User: The target is a HEPN domain-containing protein from Methanosarcinales. Its site mixes leucines and aromatic rings with charged side chains and exposed backbone, so a binder has to cover greasy surface while accommodating polar groups that would otherwise face water.

Target sequence: MMQQNKLMELTPDKWGLLVYLNEHDAVDLITVKRFMNGIAESRLAIAEDNLFIAEKLLEIGLSNRTVIHKSYYSMYHAARSAVYIQMQLDVTRHKSLVDKFKKLIIKNFGDDTLAKQMNKWRLMRIKCDYDLNVGIAEDMCGSAISDASMIVYISKSLVEGF

Starting minibinder, 74 residues: NRERTRRALIYKFLRERYEGGALDPIFAALKAYDPADDTRASDQAYLDAMNQFLDAFDEIADEANAEVRRIFGD

Structure prediction before any mutation:
Amino acid sequence: MMQQNKLMELTPDKWGLLVYLNEHDAVDLITVKRFMNGIAESRLAIAEDNLFIAEKLLEIGLSNRTVIHKSYYSMYHAARSAVYIQMQLDVTRHKSLVDKFKKLIIKNFGDDTLAKQMNKWRLMRIKCDYDLNVGIAEDMCGSAISDASMIVYISKSLVEGF
Amino acid sequence: NRERTRRALIYKFLRERYEGGALDPIFAALKAYDPADDTRASDQAYLDAMNQFLDAFDEIADEANAEVRRIFGD
């Protein structure tokens, strides 16, 4: 059986329980946080891989729809890692993740610009996946990559502060 | 309310298992982890024990949800 890592699927109840057990010397939170950091860093690596692919596809002009797709999933994995670390919560549903990332961005930077950009590309990725008539200009791809690069950068900063 | 009752039941059922020794092998395995021994095998052993604990939590949560449904007449 393939091993599943249930620490990746953290909830407020599970985190609260780990904190409780740490207070009773049954679990060492330093060790738990080390493994959580490893999970978040693995997701950031996936985010960076998606960004790299988006950049290469744009460079060679192959598939503007795929550039949008990879740019968005770069943002998704980066935001998921930041929310996981900063809120001790794994959020997998796209809209819920944007909403949680918005709260995190406002808390740390005082505005929601990065979350608005992420939501723009969430909706654009849906169009790219399902709307046969959507045309994607090269300058839109550049904007998606730029926004993804900033979200990855900020998410790495938020993970490092754990 | 229902959510407060659910959380209280989770901690009650956890305490019963903890005090009864049912979780002792899991906690022993978690405590055996040496952070200086940063091998894949050592890390995987810790994650296996953590998975066993989180499986136990899921069972506890299921029991709490069932008891909440009984208490609140669902």

How do the two meet?

Advisor: Every structure and outcome here is computed, and none is measured in a laboratory. The binder's first helix lies against target L17 and Y20, its second reaches target L21 and A26, and the following loop meets target R34. Its third helix runs from target F35 to K6 and K14. Edits always refer to the binder, and each variant is built on and compared with the template, the best design so far.

User: Where does Y11D+D43N stand relative to the starting template?

Advisor: Behind it in predicted binding, so the template stays. In the first helix, binder Y11 hydrogen-bonds to the target's G16 backbone and rests against L17 and Y20. The short, charged aspartate keeps none of this, and binder L14 also loses its contacts. In the third helix, N43 still touches target F35 but gives up the salt bridge to R34. Uncovering hydrophobic surface may contribute, though the edits' effects cannot be separated.

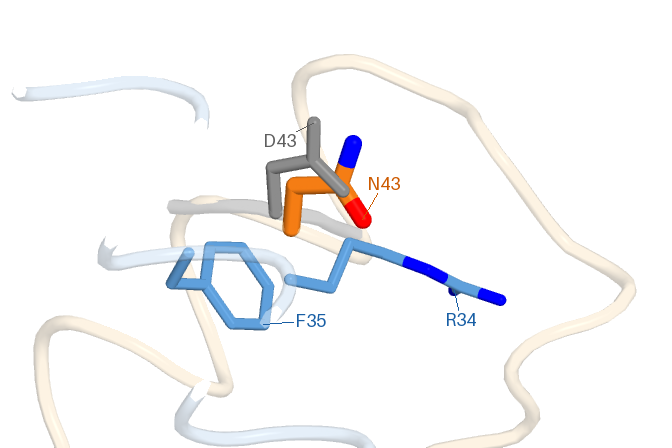
D43N beside target R34 and F35, with the old side chain gray, the new one orange and target residues blue. The close-ups each come from a single predicted structure, whose polar contacts are dashed; some don't hold up in repeat predictions, and the text doesn't count them.

User: Would Y11I+D38Q count as affinity maturation?

Advisor: No, predicted affinity stays flat. I11 only grazes target Y20, and binder L14 again loses target L17 and Y20. In the loop, Q38 replaces the salt bridge to target R34 with a hydrogen bond and close contact. The tyrosine's interactions thus appear dispensable in this pairing.

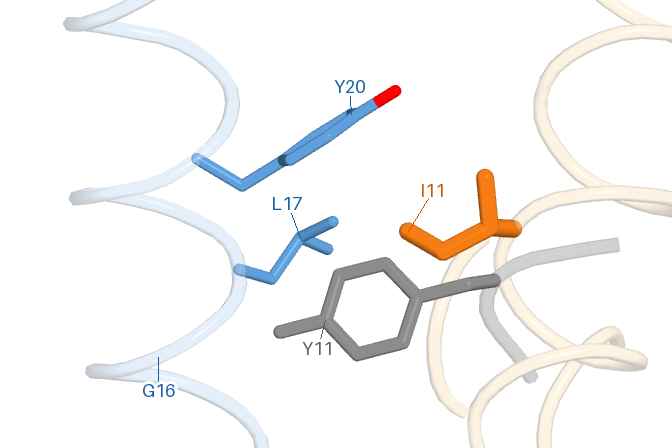
Y11I with target G16, L17 and Y20.

User: Is the binder improved by R15M+K31M?

Advisor: It appears not; modelled binding worsens. M15 in the first helix settles against target Y20, which arginine only brushes. M31 in the second helix meets target V27 but loses lysine's contact with A26 and hydrogen bond to the D25 backbone. The bridge from binder D43 to target R34 also goes. The new greasy contacts seemingly fail to repay the losses.

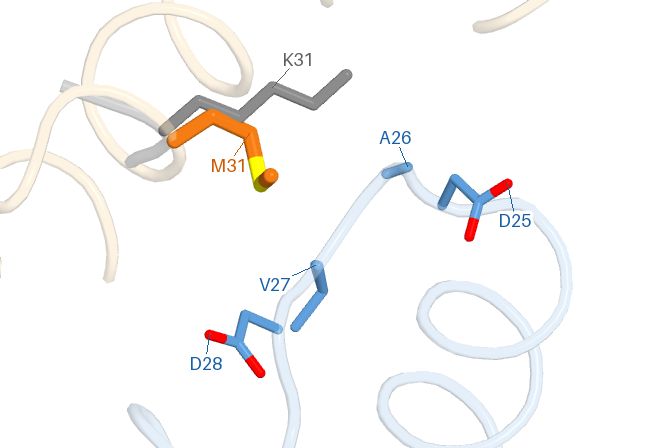
K31M with target D25, A26, V27 and D28.

User: Does the binder bind better with Y46Q+F57Y?

Advisor: No, it is predicted to bind far worse. In the template's third helix, Y46 covers target T31 and F35, while F57 lies against target D13, K14 and L17. The variant cannot be placed reliably, so its contacts are unknown. Removing a ring at 46 or burying a hydroxyl at 57 could each be costly.

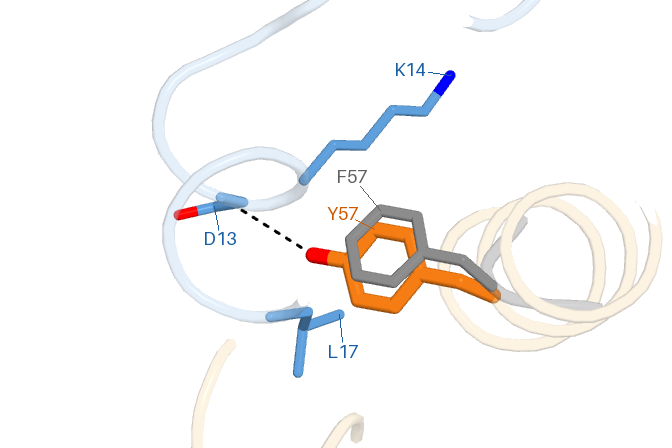
F57Y with target D13, K14 and L17.

User: How does Y18S+N51Y compare with the template?

Advisor: It falls far behind in the predictions. Binder Y18, in the first helix, only skims target H24 and A26, but N51, in the third, hydrogen-bonds to the target backbone at Q4 and K6. No dependable arrangement emerges for the variant. A bulky tyrosine plausibly cannot fit where the small amide does, although Y18S may share the blame.

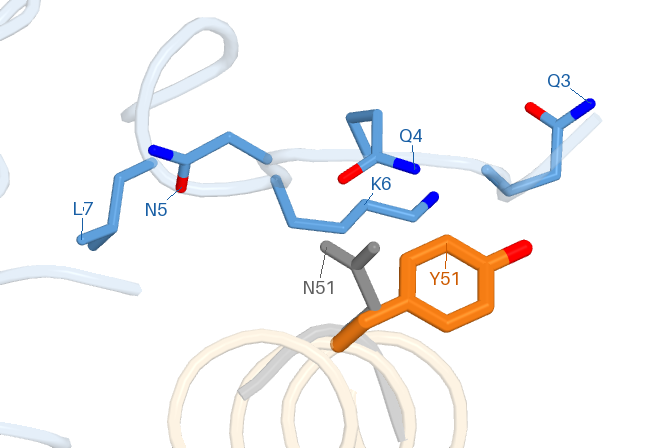
N51Y with target Q3, Q4, N5, K6 and L7.

User: Does L14F+Y33F mature affinity?

Advisor: No, computed affinity is about the same. In the first helix, F14 keeps leucine's contact with target L17 and trades Y20 for L21. In the loop, F33 still covers target T31 and F35 but lacks the hydroxyl that bonds to R34. The backbone of binder P35 now bonds to that arginine, which may compensate.

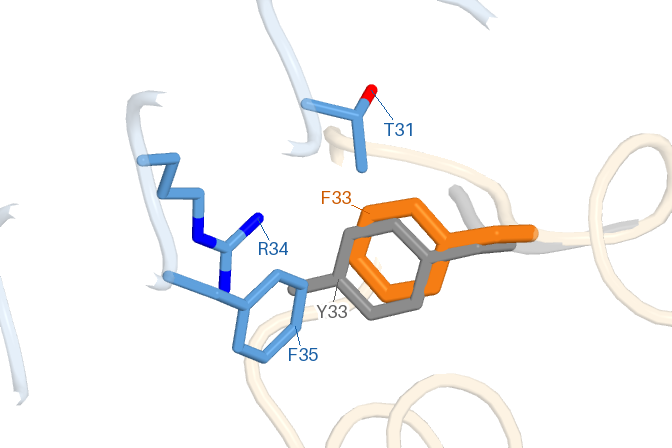
Y33F with target T31, R34 and F35.

User: Is Y46I+F57E an improvement?

Advisor: It appears not; predicted binding is far worse, and the complex is too uncertain to read contacts from. Isoleucine is hydrophobic but may not replace the broad ring against target T31 and F35. Glutamate would put a negative charge where phenylalanine meets the target's greasy L17 and acidic D13. Either edit could be responsible.

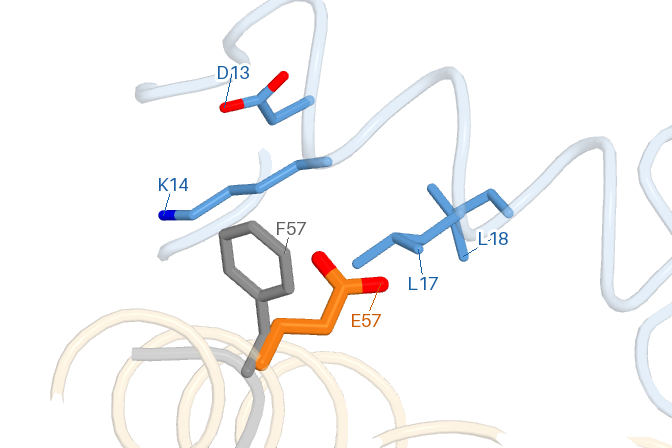
F57E with target D13, K14, L17 and L18.

User: Does R6Q+L54A make it bind better?

Advisor: No, far worse by prediction. In the template, first-helix R6 forms a salt bridge with target D13, and third-helix L54 leans on target K6 and K14, whose long carbon chains offer hydrophobic surface. The variant has no trustworthy bound model, but losing the charge pair, the leucine's bulk or both is a reasonable explanation.

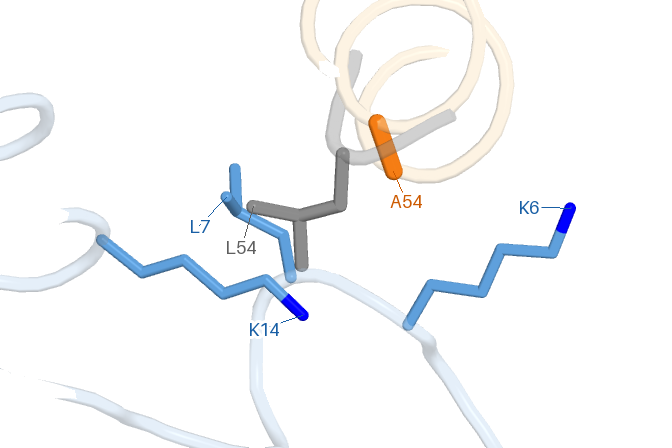
L54A with target K6, L7 and K14.

User: Where does L47Q+A61I stand?

Advisor: Ahead in predicted binding, so it becomes the template. Both edits lie in the third helix. Q47 touches target F35 as leucine does, while I61 reaches target D13, where alanine makes no lasting contact. Binder I10 also gains target L17, and binder L14 and Y18 gain target L21, although other contacts go, including binder D43's bridge to target R34. Broader hydrophobic coverage may explain the gain, but neither edit can claim it alone.

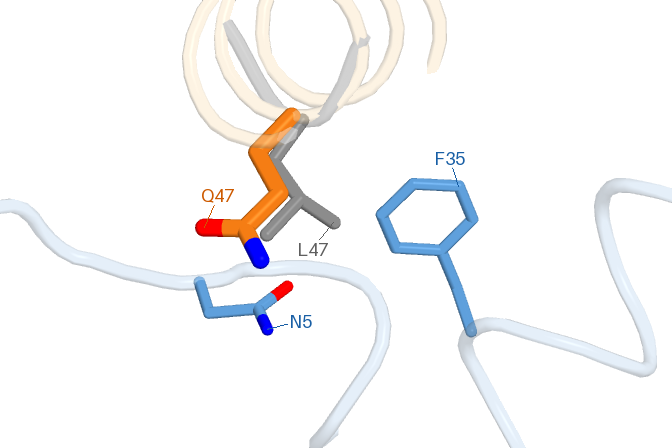
L47Q with target N5 and F35.

User: Would F27L+F57L be an affinity-maturing change?

Advisor: Yes, predicted affinity rises, and both edits carry forward. In the second helix, F27 rests on target L21 and A26, whereas L27 only brushes A26 and V27. Binder L57 keeps target K14 and L17 but drops L18 and L21, and binder D58 gains contact with target K14. These mostly reduced contacts do not explain the gain; perhaps smaller side chains let the helices seat more comfortably.

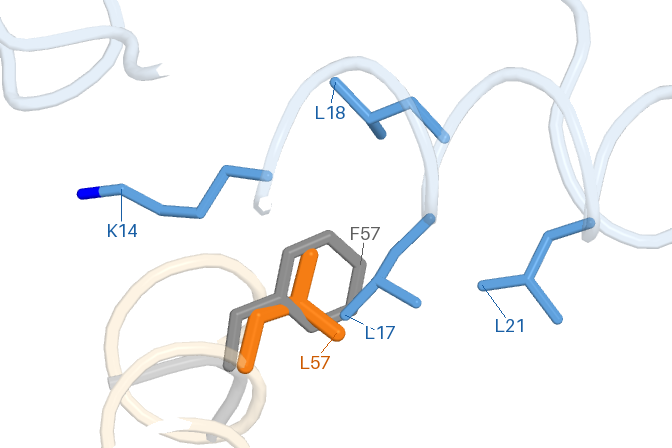
F57L with target K14, L17, L18 and L21.

User: Is the binder improved by D48S+F53L?

Advisor: It appears so in the predictions, and this is the new template. Both sit in the third helix, where neither aspartate nor serine at 48 engages the target steadily. L53 keeps target L21 while giving up the ring's contacts with L18 and V27. Binder L57 shifts from target K14 to L18, and binder I61 picks up that lysine. This repacking may help, as might removing a charge.

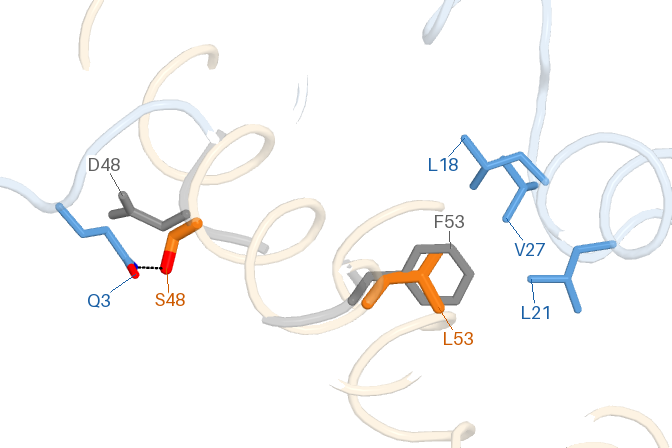
F53L and D48S with target Q3, L18, L21 and V27.

User: Does it bind better with L27I+I61M?

Advisor: No, about the same in the model, so the template stays. Either isomer at 27 touches target A26. M61 retains target D13 and K14 but loses L17. Both positions seem to tolerate a similar hydrophobic side chain.

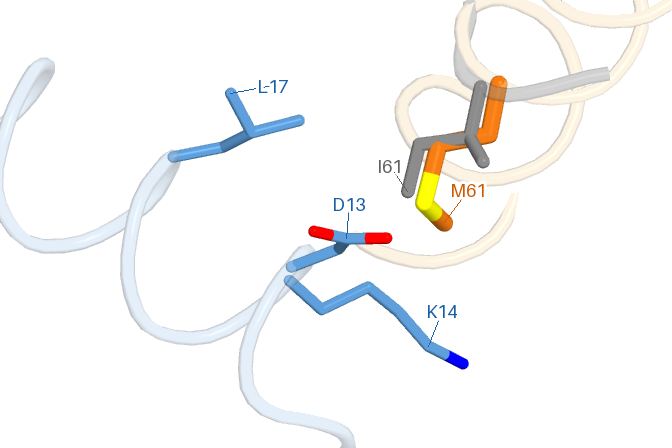
I61M with target D13, K14 and L17.

User: How does K31I+D38A rank against the template?

Advisor: Level with it in predicted binding. I31 loses the hydrogen bond to the target's D25 backbone and only skims D25 and A26. A38 gives up the salt bridge to target R34, and binder Y33 stops bonding to that arginine too. Such polar links may bring little net benefit, since water can satisfy the same groups.

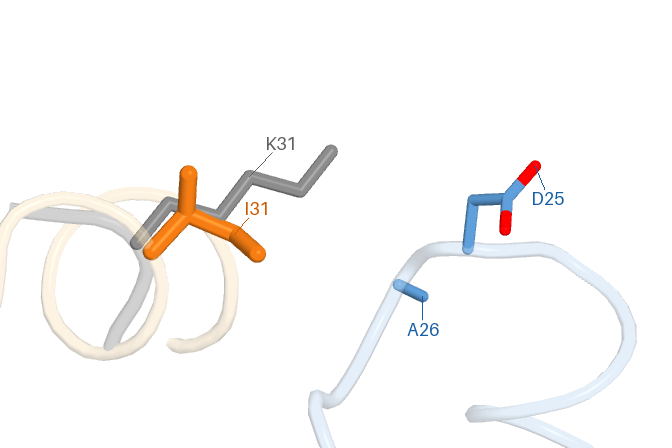
K31I with target D25 and A26.

User: Does K31E+D43N mature affinity?

Advisor: No, expected affinity stays flat. E31 lets go of target D25 and A26, again suggesting that the lysine is optional. N43 touches target F35 just as aspartate does, and in this template it has no salt bridge to lose.

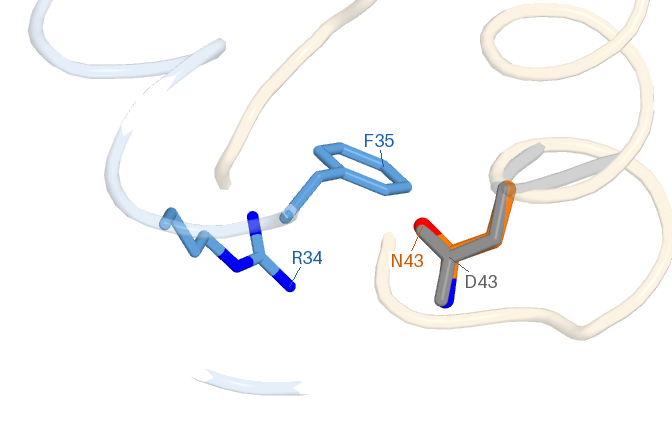
D43N with target R34 and F35.

User: Is S48L+N51H an improvement?

Advisor: It appears not; computed binding worsens. Position 48 remains out of steady contact. H51 touches target M2 and K6 but lacks asparagine's hydrogen bonds to the Q4 and K6 backbone. Their loss is the likelier cause and fits the variant containing N51Y, though neither variant changes 51 alone.

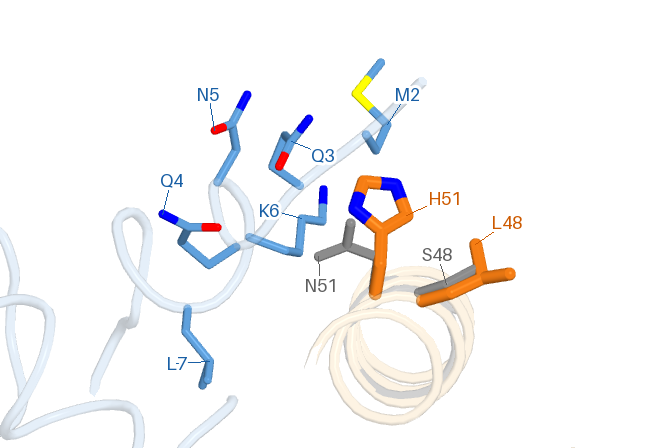
N51H and S48L with target M2, Q3, Q4, N5, K6 and L7.

User: Does the binder hold the target better with Y18F+Q47L?

Advisor: No, the prediction is about the same. In this template, binder Y18 lies against target L21, H24 and A26 and bonds to the H24 backbone. Phenylalanine keeps the ring contacts without that bond. Restoring leucine at 47 exchanges target N5 for F35. Neither the hydroxyl nor the amide looks essential.

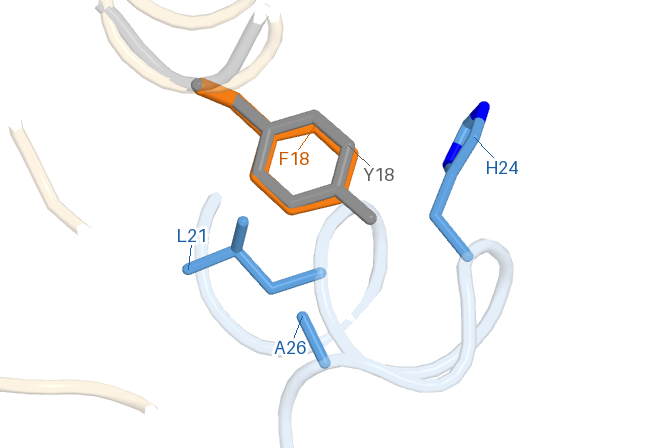
Y18F with target L21, H24 and A26.

User: Where does Y11R+Q47L stand?

Advisor: Level with the template in modelled binding. R11 finds no stable partner, abandoning tyrosine's contacts with target G16, L17 and Y20, while L47 again moves from target N5 to F35. As with the variant containing Y11I, a well-connected residue appears replaceable, unless its companion edit offsets the loss.

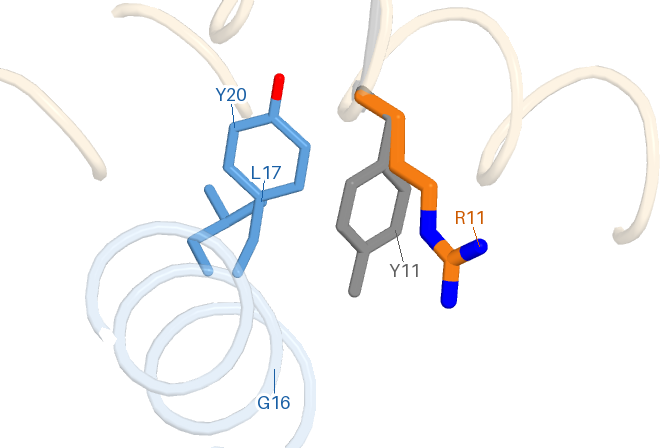
Y11R with target G16, L17 and Y20.

User: Would D38G+L54F count as affinity maturation?

Advisor: No, predicted affinity hardly moves. G38 loses the salt bridge to target R34. F54 keeps leucine's contacts with target K6 and L7 and extends to L10, K14 and L18. Meanwhile binder L57 loses target L18, and binder D58 no longer lies snugly against target K14, so the larger ring may simply take over surface from its neighbours.

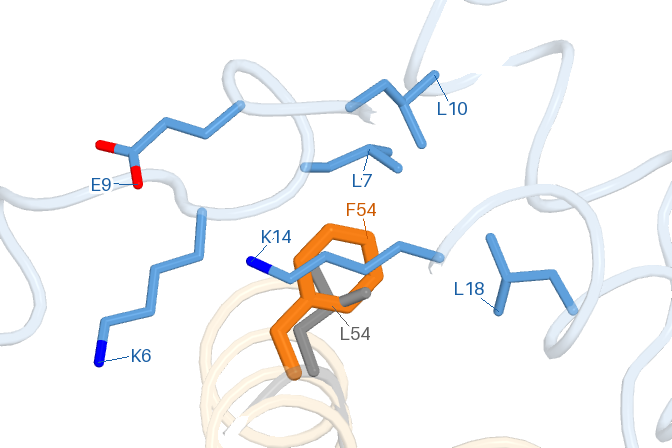
L54F with target K6, L7, E9, L10, K14 and L18.

User: Is the binder improved by Y18R+S48E?

Advisor: It appears not; predicted binding is essentially unchanged. R18 only grazes target L21, H24 and A26 and loses tyrosine's backbone hydrogen bond, while E48, like serine, has no lasting partner. Binder Y11's bond to target G16 and binder L14's contact with target L17 also go. The contacts do not explain why this costs so little.

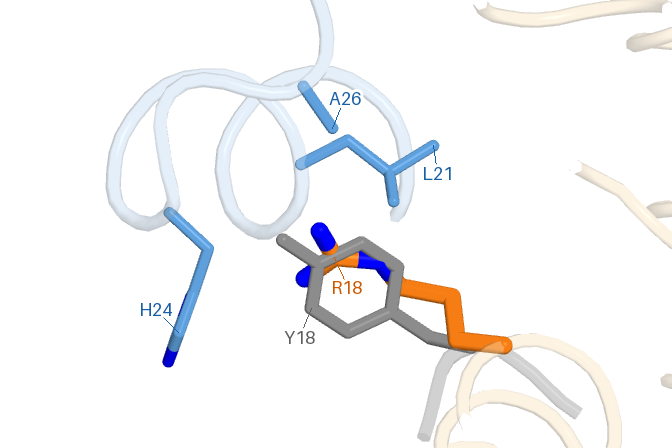
Y18R with target L21, H24 and A26.

User: Which design ranks highest overall?

Advisor: The template carrying F27L+L47Q+D48S+F53L+F57L+A61I. It is predicted to bind far better than the start, with a confidently modelled interface.

Final sequence: NRERTRRALIYKFLRERYEGGALDPILAALKAYDPADDTRASDQAYQSAMNQLLDALDEIIDEANAEVRRIFGD

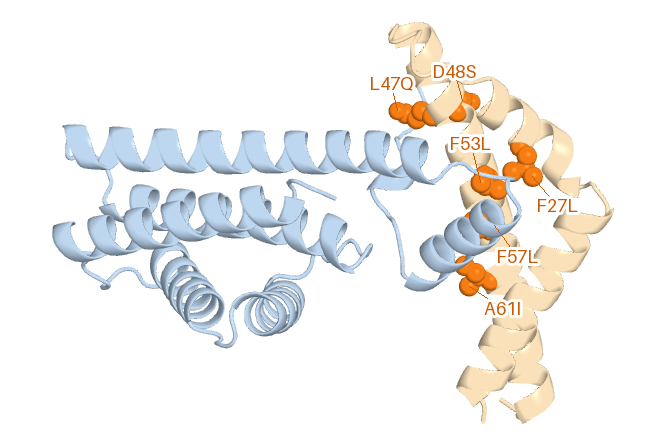
The whole final complex, with the target pale blue, the binder pale orange and side chains that differ from the start as orange spheres.

User: What does this target want from a binder?

Advisor: The predictions favor aliphatic side chains along the binder's third helix: L53 against target L21, L57 against target L17 and L18, and isoleucine or methionine at 61 against target D13 and K14. Leucine or isoleucine suits binder position 27, beside target A26. They also favor keeping binder N51 for its bonds to the target's Q4 and K6 backbone, a large hydrophobe at 54, Y46 over target T31 and F35, and binder R6 opposite target D13. Because the edits come in pairs, each assignment is an inference.

Binder positions 11, 18, 31 and 38 look more forgiving, each accepting some replacements despite lost contacts, and extra contact alone does not ensure better predicted binding. The changes to avoid are those found in the variants that fare worst: a ring replacing the amide at 51, a more polar residue at 57 together with loss of the ring at 46, and a shortened 54 together with loss of the positive charge at 6.